# Antibody substitutions against a clostridial Spo0A C-terminal domain

The target was a Sporulation initiation factor Spo0A C-terminal domain-containing protein from Clostridia, and the binder was an antibody Fv.

Target sequence: MEIRTIERLIRSLGIGATYRGYRYLCYGINLCLSDEEYLLSISKLLYPTIAKEYNTTLSSVERDIRTVVQVCWDKGNKSLLQDIALHPLQNKPTASEFLDIVVAYIQHTSDINSTI

Starting Fv: VH: EVQLVESGGGLVQPGRSLRLSCAASGFSENTLSLHWVRQVPGKGLEWVSGIFVIIDSTGYVKSVKGRFTISRDNAKNSLYLQMNSLRAEDTALYYCVKSDPSSPYGGGQYSWGQGTLVTVSS VL: DIQMTQSPSTLSASVGDRVTITCRASQSIGIKLAWYQQKPGKAPKFLIYKASNLGRGTPSRFSGSGDGTEFSLTISSLQPDDFATYYCLEGFPTPYTFGQGTKVEIK

A model of the two together, with the target as the first chain:
């Protein structure tokens, strides 16, 4: 998966590169696209892997991702997030729900897995 | 409000090429996707191809993959379908379809053109 | 690829009848289902998006429901203008798939 595609979607949701959580989120989405185990094991696999890559703590990764999800909901493009979700969003999604929405959208609206 | 007008259809021989165009009154920044859908006269509808604007990716039905290319030109408010190596089974009425919100508060909205007929025959 | 199955293929009803058309997806599509109406010689007319939301200009006698694999379109009181063929369309995943259509004929 090309990281620029992920970055374009995240920026369209209103999450800018000035947030530390931006890089964690984009890297994390790329991991989930390459191996679904990351999405199934966010606390035990995804966040520790991100923390190791960026030489930071699991709690910092968790907090910074939650922050950018809140930014999307409060100040970003909430209507786009709701449009790409499979189910109506009545409240701000959790970080895991947000990841699931974005990963599913990319997997099912592109040719990423269709030719290989 | 949004008007979609397809053009470029006609009668062509198998193996030849044709380029369809769709002129729109405007593509908005909130446009989610742009599509071509075809219908053999008297039969059902088939999605052919789409552009997913935000992730800038394209998709195709299996029967046209490698032969058809979808593209857009935002400056001209136009959607295109380049159809190469045409076959008899590509004969259909081709519709241009646009998906975007109809208002800042509303959900998705779909606009269809009236179609342009492509006939592939010896 | 998703397979979309509509039933019935053809339906005969009288003006005023309650009519229900169903659409089944071969795997879950969440609520990403649209309904279209098409009359002969015309482009399809958009009716319902995200399974249950009425499109602009869709009469209130139309309603949709469903989540996952089973979906329905209901016309609460059939009108002469509702004689048409109806299609469901899944919007997840690509390639997108239409149902085969349901022709509604007035008795």
């Amino acid at each position: 998966m090309e990281i620029r595609t992920i970055e374009r979607l995240i920026r369209s949701l209103g999450i800018g590169a000035t947030y530390r959580g931006y890089r964690y989120l984009c890297y994390g989405i790329n991991l989930c696209l390459s191996d679904e185990e990351y999405l199934l094991s966010i606390s035990k696999l995804l966040y520790p892997t991100i923390a190791k890559e960026y030489n930071t703590t699991l709690s910092s990764v968790e907090r910074d991702i939650r922050t950018v999800v809140q930014v999307c909901w409060d100040k970003g493009n909430k209507s786009l997030l709701q449009d790409i979700a499979l189910h109506p969003l009545q409240n701000k999604p959790t970080a895991s729900e947000f990841l699931d929405i974005v990963v599913a959208y990319i997997q099912h609206t592109s040719d990423i897995n269709s030719t290989i | 409000e949004v008007q979609l007008v397809e053009s470029g259809g006609g009668l062509v021989q198998p193996g030849r090429s044709l380029r369809l165009s769709c002129a729109a009154s405007g593509f908005s920044e909130n446009t989610l996707s742009l599509h071509w859908v075809r219908q053999v006269p008297g039969k059902g509808l088939e999605w052919v191809s789409g552009i997913f604007v935000i992730i800038d990716s394209t998709g195709y039905v299996k029967s046209v993959k490698g032969r058809f290319t979808i593209s857009r030109d935002n400056a001209k408010n136009s959607l295109y379908l380049q159809m190469n190596s045409l076959r008899a089974e590509d004969t259909a009425l081709y519709y241009c379809v646009k998906s975007d919100p109809s208002s800042p508060y509303g959900g998705g909205q779909y606009s269809w053109g009236q179609g342009t007929l492509v006939t592939v025959s010896s | 690829d998703i397979q979309m199955t509509q039933s019935p293929s053809t339906l005969s009803a009288s003006v005023g009848d309650r009519v229900t058309i169903t659409c089944r997806a071969s795997q879950s599509i969440g609520i990403k289902l649209a309904w279209y109406q098409q009359k002969p010689g015309k482009a399809p007319k958009f009716l319902i998006y995200k399974a249950s939301n009425l499109g602009r200009g869709t009469p209130s006698r139309f309603s949709g429901s469903g989540d996952g694999t089973e979906f329905s379109l209901t016309i609460s009181s059939l009108q002469p203008d509702d004689f048409a063929t109806y299609y469901c369309l899944e919007g997840f995943p690509t390639p997108y798939t239409f149902g085969q259509g349901t022709k509604v004929e007035i008795k």

The site combined helical residues, including T5, L9, S12, L80, D83, Y105, H108 and T109, with a loop running from A85 to P88. Target residues carry no prefix here. Antibody residues are marked H: (heavy) or L: (light) and numbered sequentially along each chain.

All structures and outcomes came from computational models, and none was checked by experiment. Each variant was built from, and compared with, the best design so far.

## L:F92→L and L:T94→S

In CDR-L3, L:F92 packed against L86, A104 and H108, while L:T94 made a backbone-to-backbone hydrogen bond with H108. With leucine and serine in their places, predicted affinity was essentially unchanged, and the starting design was kept. L:L92 retained only H108, and L:S94 traded the hydrogen bond for contact with I112. New packing of H:F52 on I112 and L:P93 on T109 may have offset the losses.

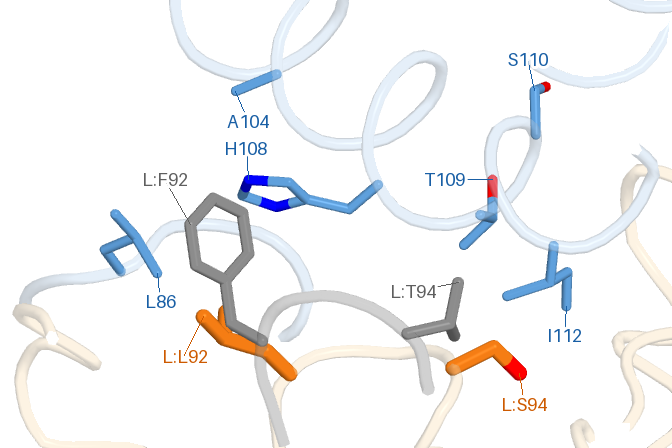
L:F92→L and L:T94→S near L86, A104, H108 and I112, with old side chains gray, new ones orange and target residues blue. In every panel, a dashed line is a polar contact in that particular model; the description keeps to bonds found in a majority of the models.

## H:I55→T and L:F92→T

H:I55 of CDR-H2 lay against T5, L9, Y105 and T109, and L:F92 covered L86, A104 and H108. The double threonine variant ranked worse. It could not be placed confidently on the target, so its contacts were unknown. Smaller, more polar side chains plausibly weakened both patches, though neither substitution could be blamed alone.

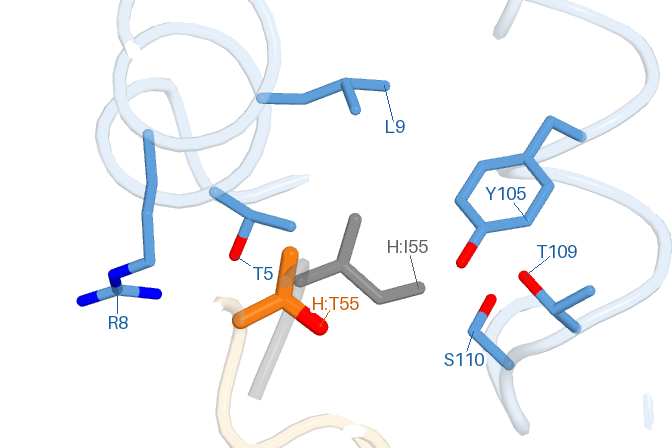
H:I55→T near T5, L9, Y105 and T109, with the variant laid onto the earlier pose.

## H:F52→N and L:G30→Y

H:F52 in CDR-H2 rested on T109, and L:G30 in CDR-L1 only grazed L86 and H87. Predicted affinity decreased, and no reliable pose emerged. Asparagine removed a broad nonpolar surface, while tyrosine added bulk beside the target loop. Either could have been responsible.

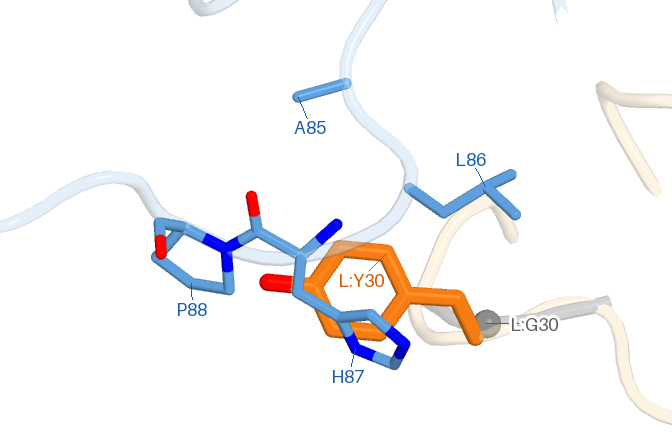
L:G30→Y beside L86, H87 and P88, with the variant superimposed on the earlier pose.

## H:F52→L and H:I55→H

Both substitutions fell in CDR-H2, where H:F52 touched T109 and H:I55 touched T5, L9, Y105 and T109. This variant was predicted to bind more weakly, and its placement was uncertain. Leucine may have been a poor match for the flat ring it replaced, or polar histidine may have suited the pocket around L9 badly.

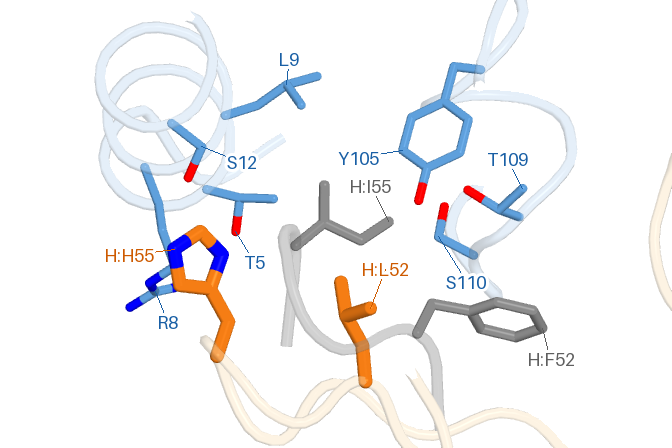
H:I55→H and H:F52→L near T5, L9, Y105 and T109, overlaid on the earlier pose.

## H:G59→Y and L:K32→M

H:G59 of CDR-H2 brushed D111. L:K32 of CDR-L1 hydrogen-bonded to the D83 backbone and packed against L86. The pair ranked worse and gave no dependable pose. Methionine could not supply lysine's side-chain hydrogen bond, and tyrosine may have crowded the space around glycine, but these effects were not separated.

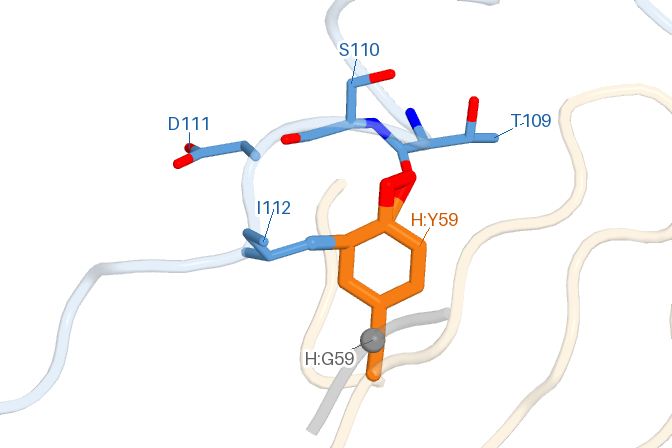
H:G59→Y near T109, S110, D111 and I112.

## H:G108→Q

H:G108, in CDR-H3, had no consistent contact with the target. Glutamine increased predicted affinity, making this variant the best design so far. H:Q108 hydrogen-bonded to D83, and H:L32 gained packing against L80. The likely benefit was a side chain long enough to offer an amide donor to the acidic residue.

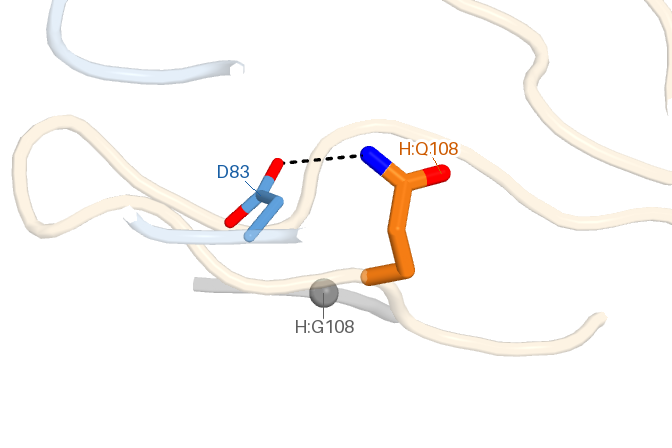
H:G108→Q beside target residue D83.

## H:S57→T and L:F92→D

H:S57 in CDR-H2 hydrogen-bonded to the T109 backbone, and L:F92 lay on L86, A104 and H108. Predicted affinity fell, so neither substitution was kept. H:T57 touched S110 but lacked the bond to T109, and H:L32 lost L80. L:D92 still contacted L86 and H108 and hydrogen-bonded to the latter. That bond may not have repaid the loss at T109 or the cost of placing a charge against leucine.

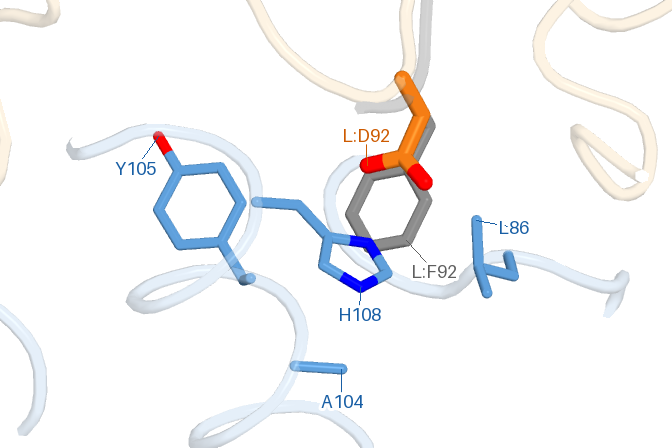
L:F92→D among L86, A104, Y105 and H108.

## L:P93→K and L:T94→V

L:P93 packed against H108, and L:T94 bonded to the H108 backbone through both its main chain and its side chain. The variant ranked better, and both substitutions were carried forward. L:K93 still packed on H108, and L:V94 kept the main-chain bond, so the threonine hydroxyl appeared dispensable. L:K50 gained packing on D83, while H:L32 lost L80. These shifts did not clearly explain the improvement.

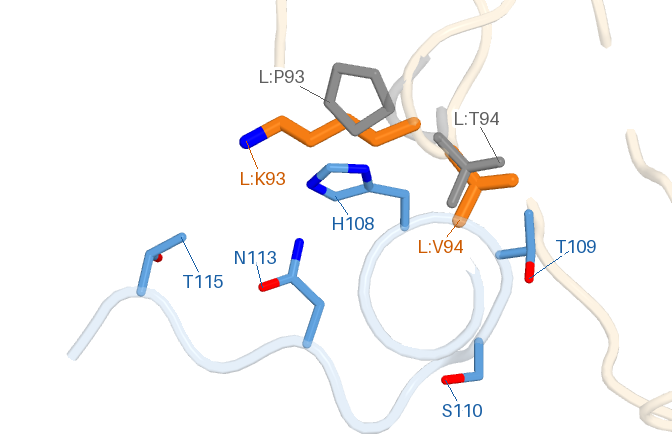
L:T94→V and L:P93→K near H108, T109 and S110.

## H:P101→G and H:Y105→D

In CDR-H3, H:P101 made no lasting target contact, and H:Y105 only skimmed S79 and Q82. The variant was predicted to bind more tightly and became the best design so far.

H:G101 merely grazed D83, and H:D105 had no steady partner. The gains appeared at H:S102, which bonded to D83 through backbone and side chain and packed against the target's Y105. Meanwhile, H:I54 lost its backbone bond to R8 and its packing on L80, and H:S57 lost S110. Together, the substitutions probably let the loop settle into a shape that presented H:S102 to the target.

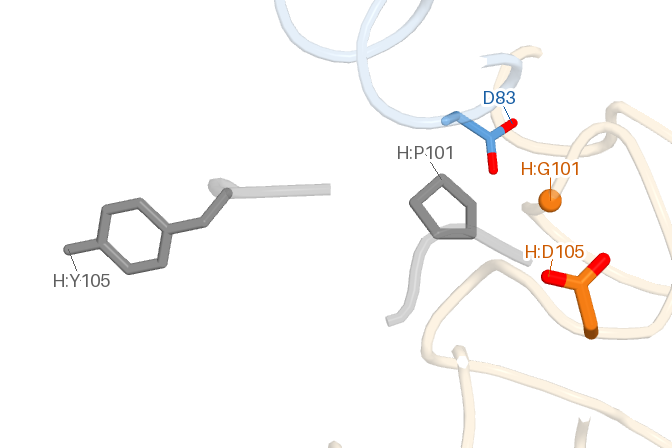
H:Y105→D and H:P101→G near D83, with the old binder laid onto the new pose.

## H:I54→A and L:K50→I

H:I54 in CDR-H2 packed against L9 and S12. L:K50 in CDR-L2 lay against D83, forming a salt bridge and a hydrogen bond to its backbone. Replacing both lowered predicted affinity, and the variant was dropped.

H:A54 made only glancing contact with R8, L9 and S12, L:I50 had no stable contact, and H:S102 lost Y105. New packing of L:I31 on L86 and a bond from L:K32 to the A85 backbone apparently could not make up for the reduced nonpolar contact and missing lysine.

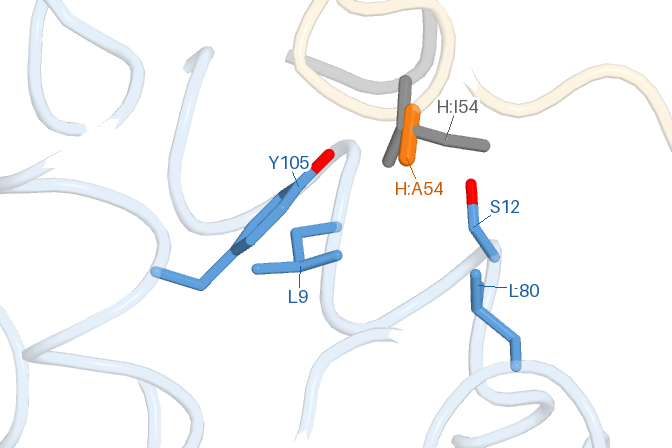
H:I54→A near L9, S12, L80 and Y105.

## H:S103→T and L:I31→A

H:S103 in CDR-H3 had no regular target contact. L:I31 in CDR-L1 shared a backbone hydrogen bond with L86 and packed against H87 and P88. Predicted affinity increased, and both substitutions were retained.

H:T103 packed against Y105, plausibly helped by its extra methyl group, and H:I54 regained L80. L:A31 kept the backbone bond while giving up the side-chain packing. L:K50 lost its packing and salt bridge with D83, suggesting that this charge pair was not essential.

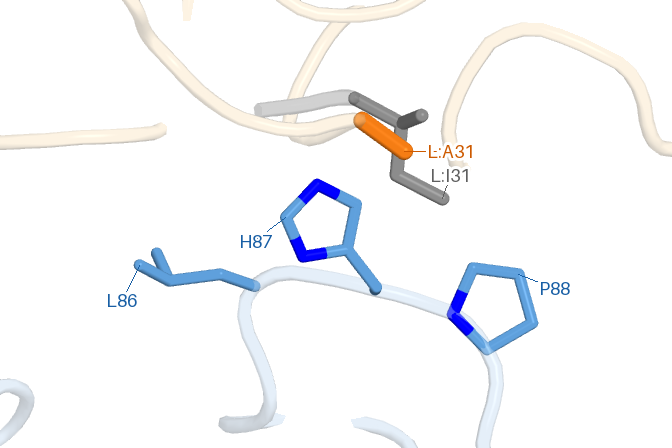
L:I31→A beside L86, H87 and P88.

## L:F92→Y

L:F92 now packed against L86 and H108 and made a backbone hydrogen bond to H108. Tyrosine ranked about level with it, so phenylalanine stayed. L:Y92 reproduced the same contacts, and its added hydroxyl apparently found no useful partner.

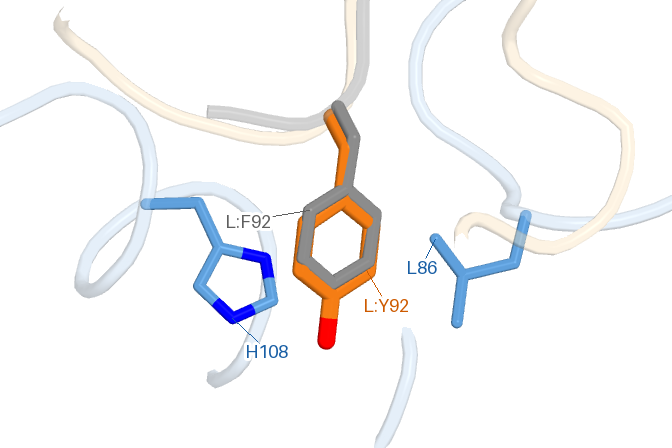
L:F92→Y next to L86 and H108.

## H:G101→H and L:G30→Q

Both glycines lay at the edge of contact, H:G101 with D83 and L:G30 with L86 and H87. The variant was predicted to bind more weakly and was set aside. H:H101 packed on L80 and D83, L:Q30 packed on L86, and H:S102 gained a backbone bond to S79. However, H:I55, H:S102 and H:T103 all lost Y105. The added bulk may have shifted the heavy-chain loops away from that ring.

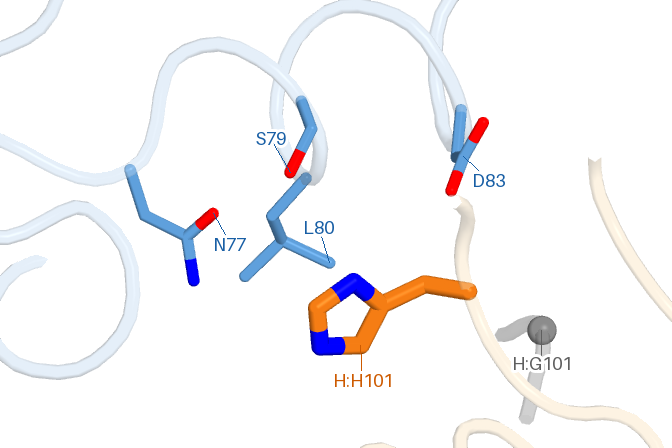
H:G101→H near N77, S79, L80 and D83.

## L:G91→Y

L:G91 in CDR-L3 had no steady target contact. Tyrosine left predicted affinity about where it was and was not adopted. L:Y91 made no steady contact either, but H:Q108 bonded to and packed on D83, and L:K32 bonded to the A85 backbone. H:I55, H:S102 and H:T103 lost Y105, so indirect gains and losses may have balanced.

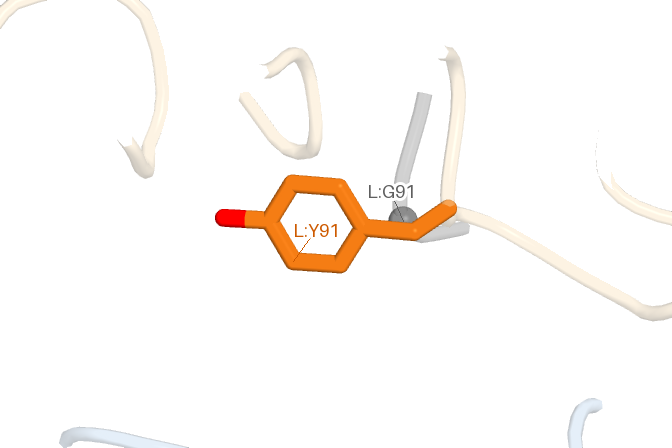
L:G91→Y, with no target residue close enough to be drawn.

## H:F52→T

The only steady target contact of H:F52 was with T109. With threonine there, predicted affinity dropped sharply, and no confident pose was found. This single substitution showed that the position mattered more than its modest contact suggested. The ring may also have supported CDR-H2, a role consistent with the poorer results of the paired variants carrying asparagine or leucine.

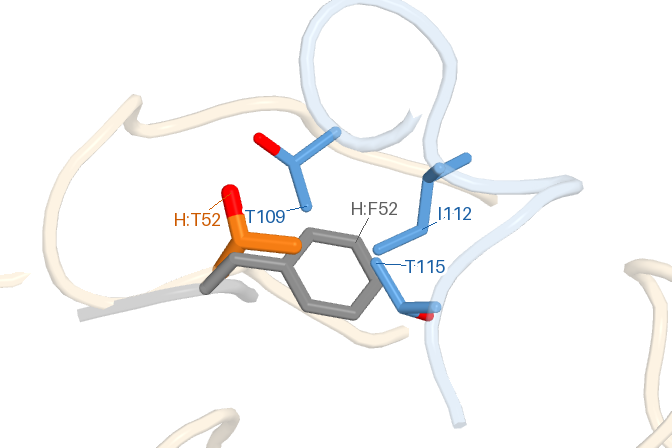
H:F52→T near T109, I112 and T115.

## L:K93→L

L:K93 packed against H108. The leucine variant ranked about the same, and lysine was kept. L:L93 preserved that packing, although L:F92 lost its backbone bond to H108. The positive charge therefore seemed unnecessary at this position.

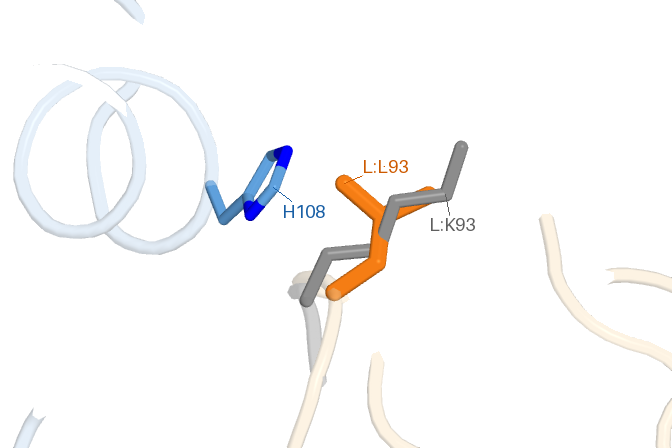
L:K93→L beside H108.

## The best design

The best design overall carried H:P101→G, H:S103→T, H:Y105→D, H:G108→Q, L:I31→A, L:P93→K and L:T94→V. It ranked far better than the start and had a confidently predicted interface.

Final Fv: VH: EVQLVESGGGLVQPGRSLRLSCAASGFSENTLSLHWVRQVPGKGLEWVSGIFVIIDSTGYVKSVKGRFTISRDNAKNSLYLQMNSLRAEDTALYYCVKSDGSTPDGGQQYSWGQGTLVTVSS VL: DIQMTQSPSTLSASVGDRVTITCRASQSIGAKLAWYQQKPGKAPKFLIYKASNLGRGTPSRFSGSGDGTEFSLTISSLQPDDFATYYCLEGFKVPYTFGQGTKVEIK

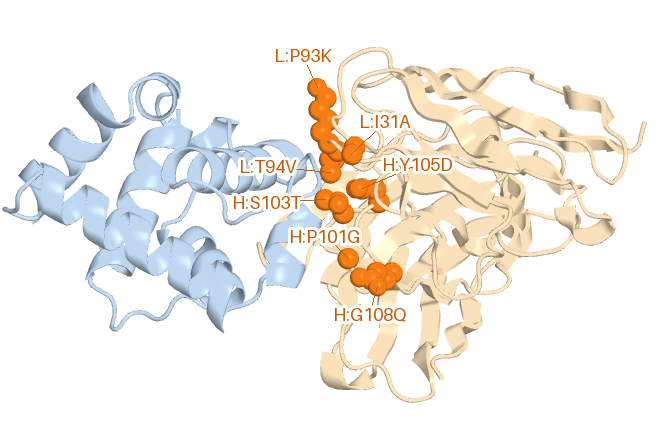
The final complex, with the target pale blue, the binder pale orange and side chains that differ from the start as orange spheres.

## What the predictions favored

On the helices, the predictions favored aromatic H:F52 against T109 and branched hydrophobic H:I54 and H:I55 around L9, with H:S57 bonding to the T109 backbone. In CDR-H3, they favored glycine at H:101 together with H:D105, and small hydroxyl-bearing H:S102 and H:T103 engaging D83 and Y105. H:Q108 helped when introduced, although its bond to D83 was not steady in the final model.

The light chain relied heavily on main-chain bonds, from L:A31 to L86 and from L:V94 to H108, which required no large side chain. L:K32 and L:K50 donated hydrogen bonds to the D83 and Q82 backbones, and framework L:D67 bonded to H87. Either phenylalanine or tyrosine suited L:92, and either lysine or leucine suited L:93.

The clearest thing to avoid was losing the H:F52 ring. Evidence from paired substitutions also argued against small or polar residues at H:54 and H:55, nonpolar replacements at L:32 and L:50, threonine or aspartate at L:92, and added bulk at L:30, H:59 or H:101.